Student: A loop histidine stands out at this site on the target, an ApeI dehydratase-like domain-containing protein from Pseudomonadota. How does a 65-residue minibinder sit around it?

Target sequence: MNPLLPEVLAVRRKCNESDELDEREASARVVLDLHVPPALAHFPGHFPGLPILPGVVQIDWAVRLARLHLPGCCAGAFSALEGIKFQALVLPDARLELALFWNAAKDRLEFSYANGQRKYSTGRLVFGAAA

Starting binder: PFRFDKAFDKPDAQELFFGHRSKKFIRRYRRRLREEVERNNGRLSIPAMVRIHYEVAAEERREQQ

In silico complex, binder last:
Amino acid sequence: MNPLLPEVLAVRRKCNESDELDEREASARVVLDLHVPPALAHFPGHFPGLPILPGVVQIDWAVRLARLHLPGCCAGAFSALEGIKFQALVLPDARLELALFWNAAKDRLEFSYANGQRKYSTGRLVFGAAA
Amino acid sequence: PFRFDKAFDKPDAQELFFGHRSKKFIRRYRRRLREEVERNNGRLSIPAMVRIHYEVAAEERREQQ
């Protein structure tokens, strides 16, 4: 079976979560250490001889992983993309740090993919009122 | 209803988002997304965006013969 999702190698949250305000902010943020397996189902046909992870798949992963790791995230209907930037290609075997922040006051998921100082993509996803 | 961000149309986002594909690919993809929004009462899901990306990629492969 070819995977559709990255391998999650680690889940990192802020260590100082004893303050009530810090706990709410920490529960709204997570960093996931990811590995992009070469056998990923997204690579065949995209593109022959040059496998590249589509930017839209990076967005899809951000939402799916945010829903798994950030309580209450992304319940409303997806309604907009904001500030989307793609700065480098994600290739097979890539190691990525996915930083996620759920801004409940604005109904926005912020994401960034990076590896140290190398930046791959970033943006904000807006979710409207829950159905 | 779903609204496309103007940042989505910027050249650097288009190039890397689509994996250095032709302007023809990008035009087809954007057209298909707008059709999906119209067909779905102004809504667009992220899984639909992924599906459409690969449908357009498959169409282009078939036409390269």

Tutor: That is target H46, met by binder H53 and Y54 in helix 3. The binder's opening loop follows the target's S79 to E82 strand, and helix 1 lies against target F86. None of these binders has been made or tested, so all structures and outcomes are predictions.

Student: Is mutating the binder from F to H at position 2, F to M at 18 and I to R at 46 likely to make it stickier?

Tutor: No, likely far less sticky, with no reliable placement on the target. Binder F2 and I46 originally both touch target F78, and I46 also meets target I59, D60 and V63. Arginine may suit that largely greasy patch poorly, though no mutation is isolated here.

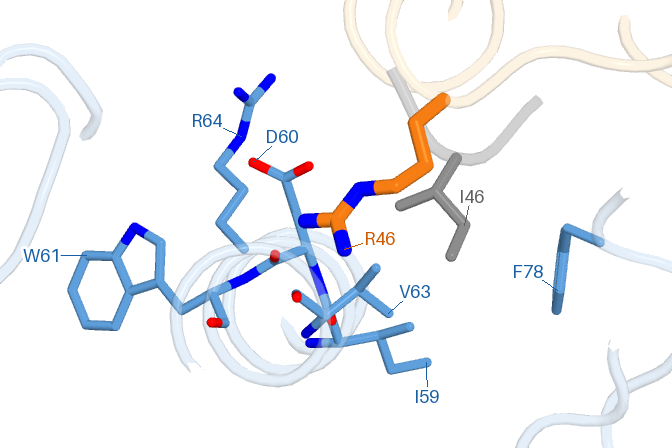
I to R at position 46, overlaid on the earlier pose near target I59, D60 and F78, with the old side chain gray, the new orange and the target's residues blue. Here and below, any dashes link polar atoms that lie close in one sampled model; the discussion ignores those that don't recur across predictions.

Student: Is binding preserved, improved or reduced following F to L at position 8?

Tutor: Improved, in the prediction, making this the best design so far. Both side chains reach from the opening loop to target L81, and binder H20 gains contact with target I52. Leucine may fit more easily than the ring while staying hydrophobic.

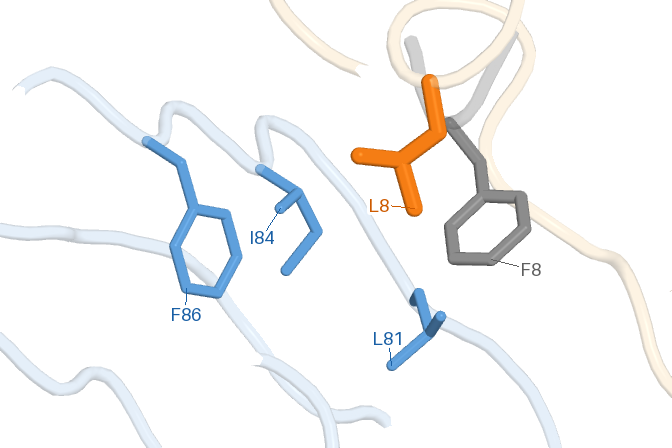
F to L at position 8, beside target L81, I84 and F86.

Student: Any binding penalty from Q to M at position 14, L to K at 16 and L to V at 44?

Tutor: None; it's a predicted bonus, and all three carry forward. In helix 1, position 14 still has no lasting contact, while K16 keeps target F86 but loses Q87. Loop position 44 only grazes target F78 either way. Binder R21 gains a hydrogen bond to target H46, but other contacts come and go, leaving the improvement unexplained.

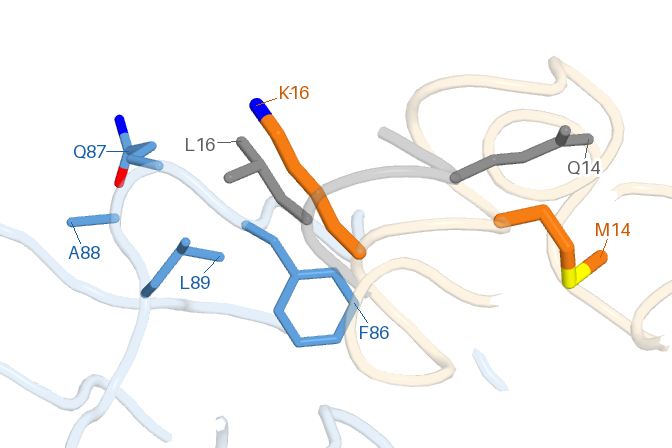
L to K at position 16 and Q to M at 14, with target F86 through L89.

Student: Are L to P at position 8, F to I at 17, F to Y at 18 and R to K at 21 likely to make it stickier?

Tutor: No, likely much less sticky than the best design so far. Binder position 8 lets go of target I84, and position 21 of target H46 and F47. In helix 1, F17 touches target G55, V56, I59 and F86, with a backbone hydrogen bond to G55; isoleucine keeps only F86. Position 18 stays marginal. The losses probably add up.

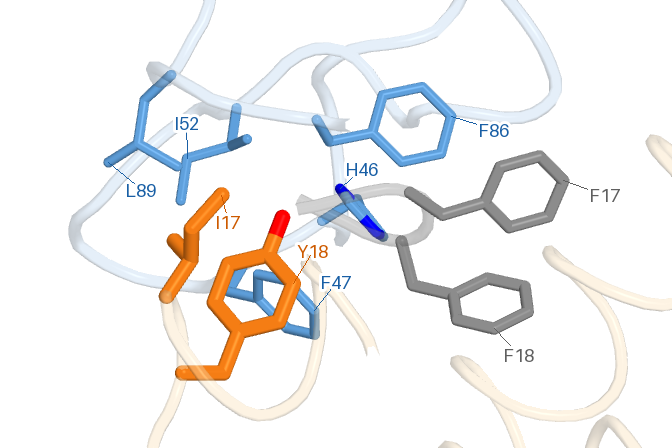
F to I at position 17 and F to Y at 18 near target F47 and F86, with the old binder overlaid on the new pose.

Student: Is binding preserved, improved or reduced following R to K at position 3, A to N at 13, I to V at 46 and H to F at 53?

Tutor: Predicted to improve, so this mutant takes over. Where alanine had no steady partner, N13 in helix 1 hydrogen-bonds to the target backbone at I84 and F86 and touches K85. That suits an amide and may explain the gain, though it is not isolated. Binder K3 keeps its backbone bonds but loses arginine's salt bridge to target E82, V46 gives up target V63, and F53 stays against target P54 and V56.

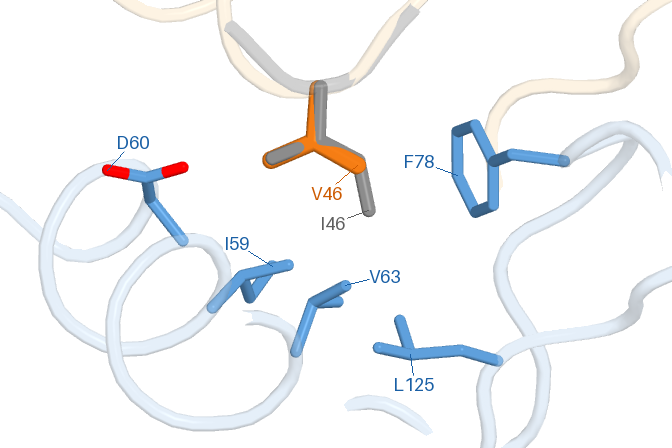
I to V at position 46, among target I59, D60, V63 and F78.

Student: Any penalty from K to M at position 16, R to I at 21 and V to T at 50?

Tutor: Yes, a large predicted penalty. Binder M16 keeps lysine's partners, while loop position 21 loses target F47. In helix 3, position 50 trades packing against target V56 and D60 for a hydrogen bond to D60, which may not repay burying a hydroxyl.

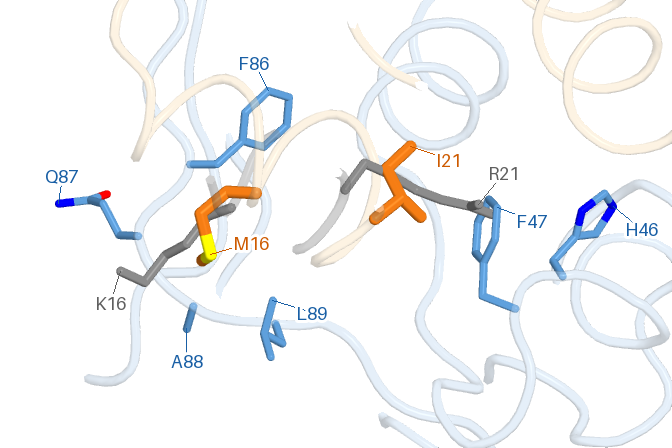
K to M at position 16 and R to I at 21, with target F47 and F86 through L89.

Student: Would F to A at position 17, H to N at 20 and V to I at 46 make it stickier?

Tutor: No, likely far less sticky. Alanine retains the backbone bond to target G55 and touches F86, but no longer covers G55, V56 or I59. Binder N20 loses target L89. I46 regains target V63, apparently too little to compensate.

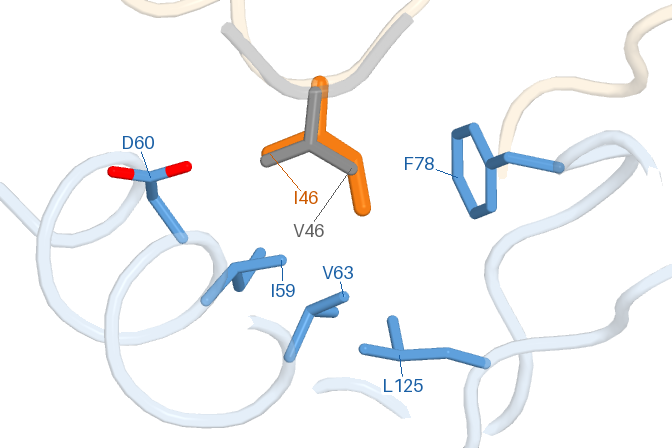
V to I at position 46, near target I59, V63 and F78.

Student: How does binding fare following F to W at position 4, D to P at 12, R to A at 21 and V to N at 44?

Tutor: It is predicted to be reduced. Binder W4 keeps target L81, P12 still just brushes target F86, and N44 settles against target F78. However, A21 scarcely reaches target F47, and binder K16 loses target Q87 and A88. Those losses may contribute, but the cause is uncertain.

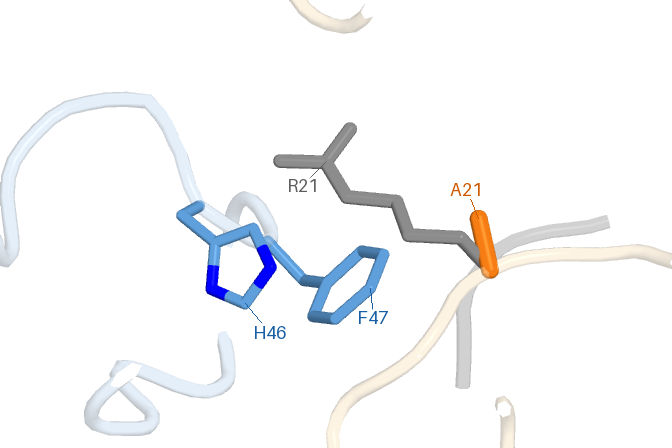
R to A at position 21, beside target H46 and F47.

Student: Any penalty from M to V at position 49?

Tutor: Yes, a large one is predicted, and no dependable bound arrangement emerges. From helix 3, methionine spans target V56 and F78. Short, branched valine probably cannot bridge them, and it is also less favorable in a helix.

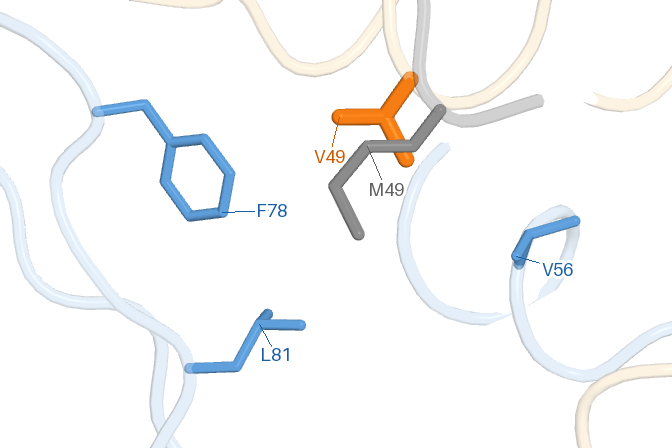
M to V at position 49, with target V56, F78 and L81.

Student: Is D to Y at position 5 likely to make the binder stickier?

Tutor: No, likely much less sticky. This loop aspartate hydrogen-bonds to the target backbone at G83 and I84 and nestles against L81 and E82. Tyrosine holds no steady contact, and binder K3 loses its backbone bonds to target S79 and L81. A compact hydrogen-bond acceptor seems to pin the loop in place.

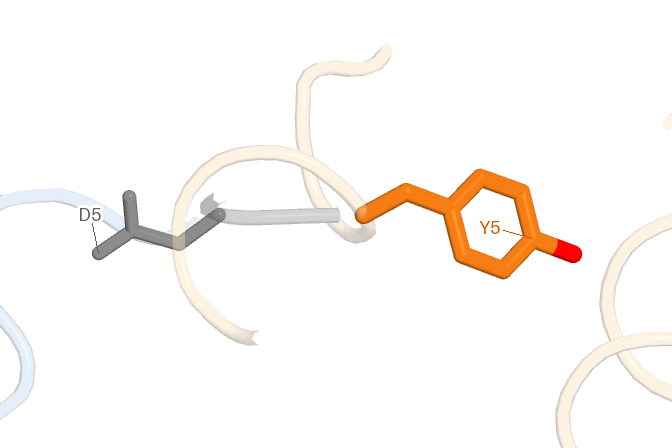
D to Y at position 5, with the old binder overlaid on the new pose.

Student: Is binding preserved, improved or reduced following H to M at position 20?

Tutor: Sharply reduced, by prediction. This loop residue switches from target L89 to I52. Despite some new contacts elsewhere, binder K16 loses target Q87 and A88, and binder N13 loses target K85. Histidine may help seat helix 1 along that stretch.

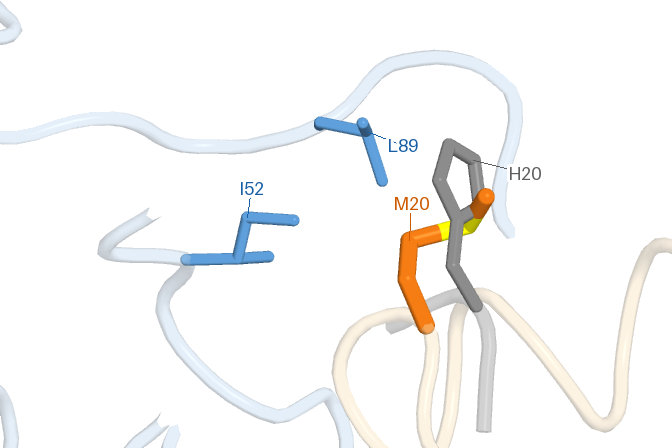
H to M at position 20, with target I52 and L89.

Student: Any penalty from K to N at position 3, F to L at 17 and R to L at 21?

Tutor: Yes, a heavy predicted penalty. Binder N3 loses the backbone bonds to target S79 and L81, and its neighbors F4 and D5 shed contacts too. L17 reaches only target G55, while L21 still touches target F47. Both the loosened loop and the missing ring are plausible causes.

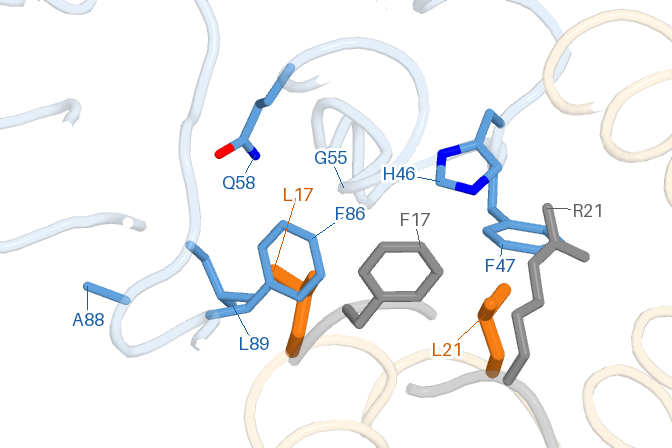
F to L at position 17 and R to L at 21, near target F47, G55 and F86.

Student: Are K to L at position 16, R to K at 21 and A to E at 57 likely to make it stickier?

Tutor: No, likely about unchanged, so the best design so far stays. Binder L16 keeps target F86, Q87 and L89 but not A88, K21 loses target F47, and position 57 in helix 3 has no steady partner either way. This suggests that losing position 21's contact need not be costly.

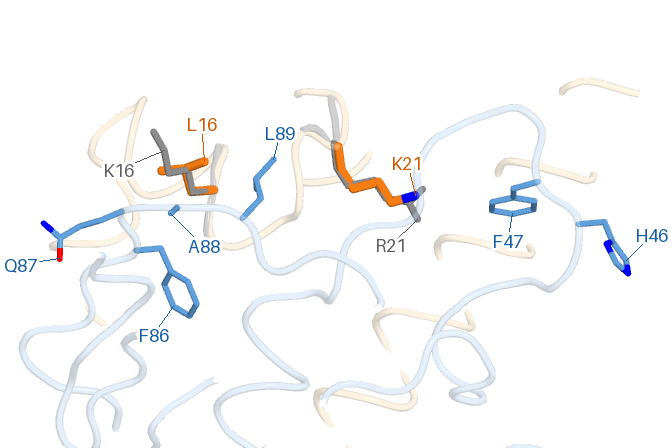
K to L at position 16 and R to K at 21, with target F47 and F86 through L89.

Student: What happens to binding following F to S at position 2, F to A at 17 and P to E at 47?

Tutor: It is predicted to fall steeply, with no trustworthy pose. The mutant removes rings that rest on target F78 and F86. Binder P47 in helix 3 only skims target D60 and R64, so I suspect the lost rings more.

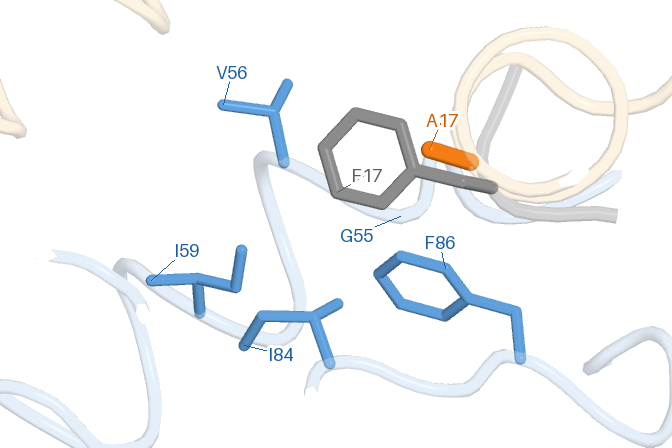
F to A at position 17, among target G55, V56, I59 and F86.

Student: Any penalty from F to W at position 4 alone?

Tutor: None; it's a predicted bonus, and it is kept. Either ring lies against target L81, and binder F2 now joins in. The broader tryptophan may cover that leucine better. The earlier setback with W4 therefore probably comes from its accompanying mutations.

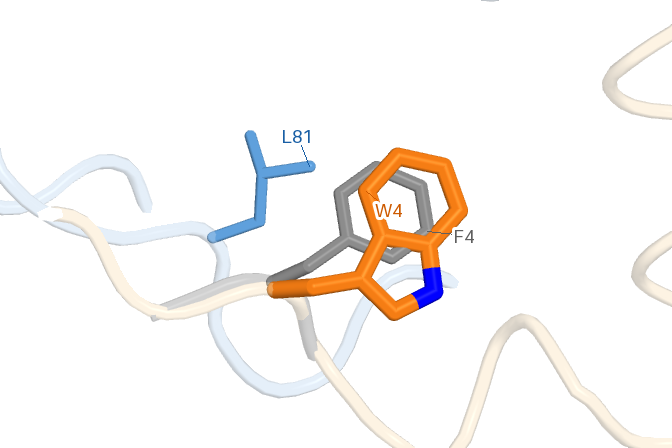
F to W at position 4, beside target L81.

Student: Are L to F at position 8, K to L at 16 and V to I at 46 likely to make it stickier?

Tutor: No, likely far less sticky. Binder F8 adds target L81 and I46 adds target V63, while L16 loses target A88. Meanwhile, binder D5, M49 and V50 lose packing against target I84, F78 and V57, respectively. The bulkier side chains may displace their neighbors.

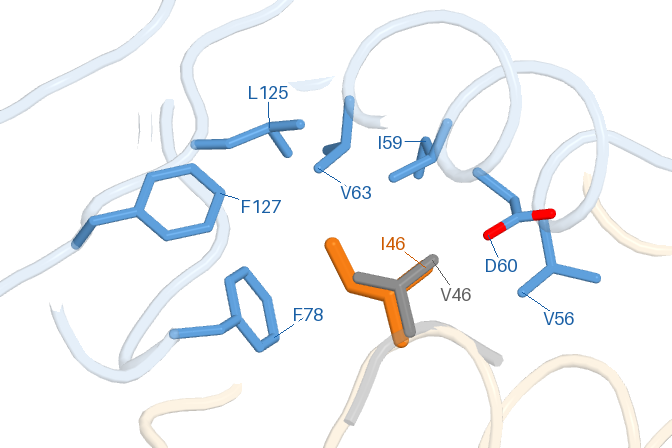
V to I at position 46, among target V56, I59, V63 and F78.

Student: Which design is best overall?

Tutor: The mutant that adds W4 alone, predicted to bind far better than the start, with a confidently modelled interface. It also carries K3, L8, N13, M14, K16, V44, V46 and F53.

Its sequence: PFKWDKALDKPDNMEKFFGHRSKKFIRRYRRRLREEVERNNGRVSVPAMVRIFYEVAAEERREQQ

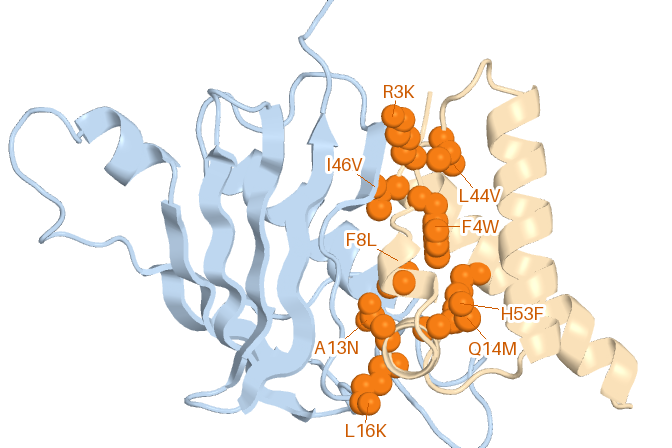
The whole final complex, with the target pale blue, the binder pale orange and side chains that differ from the start as orange spheres.

Student: So what does this target want from a binder?

Tutor: The predictions favor an opening loop bonded to the target strand through position 3's backbone, with aromatics at 2 and 4, aspartate at 5 and leucine at 8. Around target F86 and L89, they favor phenylalanine at binder position 17, histidine at 20 and probably asparagine at 13. Helix 3 does best with nonpolar side chains toward target V56, I59 and F78: methionine at 49 and, less certainly, valines at 46 and 50 and phenylalanine at 53. Binder Y54 and R61 meet the target's H46 loop but are never varied.

The clearest things to avoid are tyrosine at 5, methionine at 20 and valine at 49. Combined mutations also argue against removing the rings at 2 and 17, putting charge or extra bulk at 46, and making 50 polar.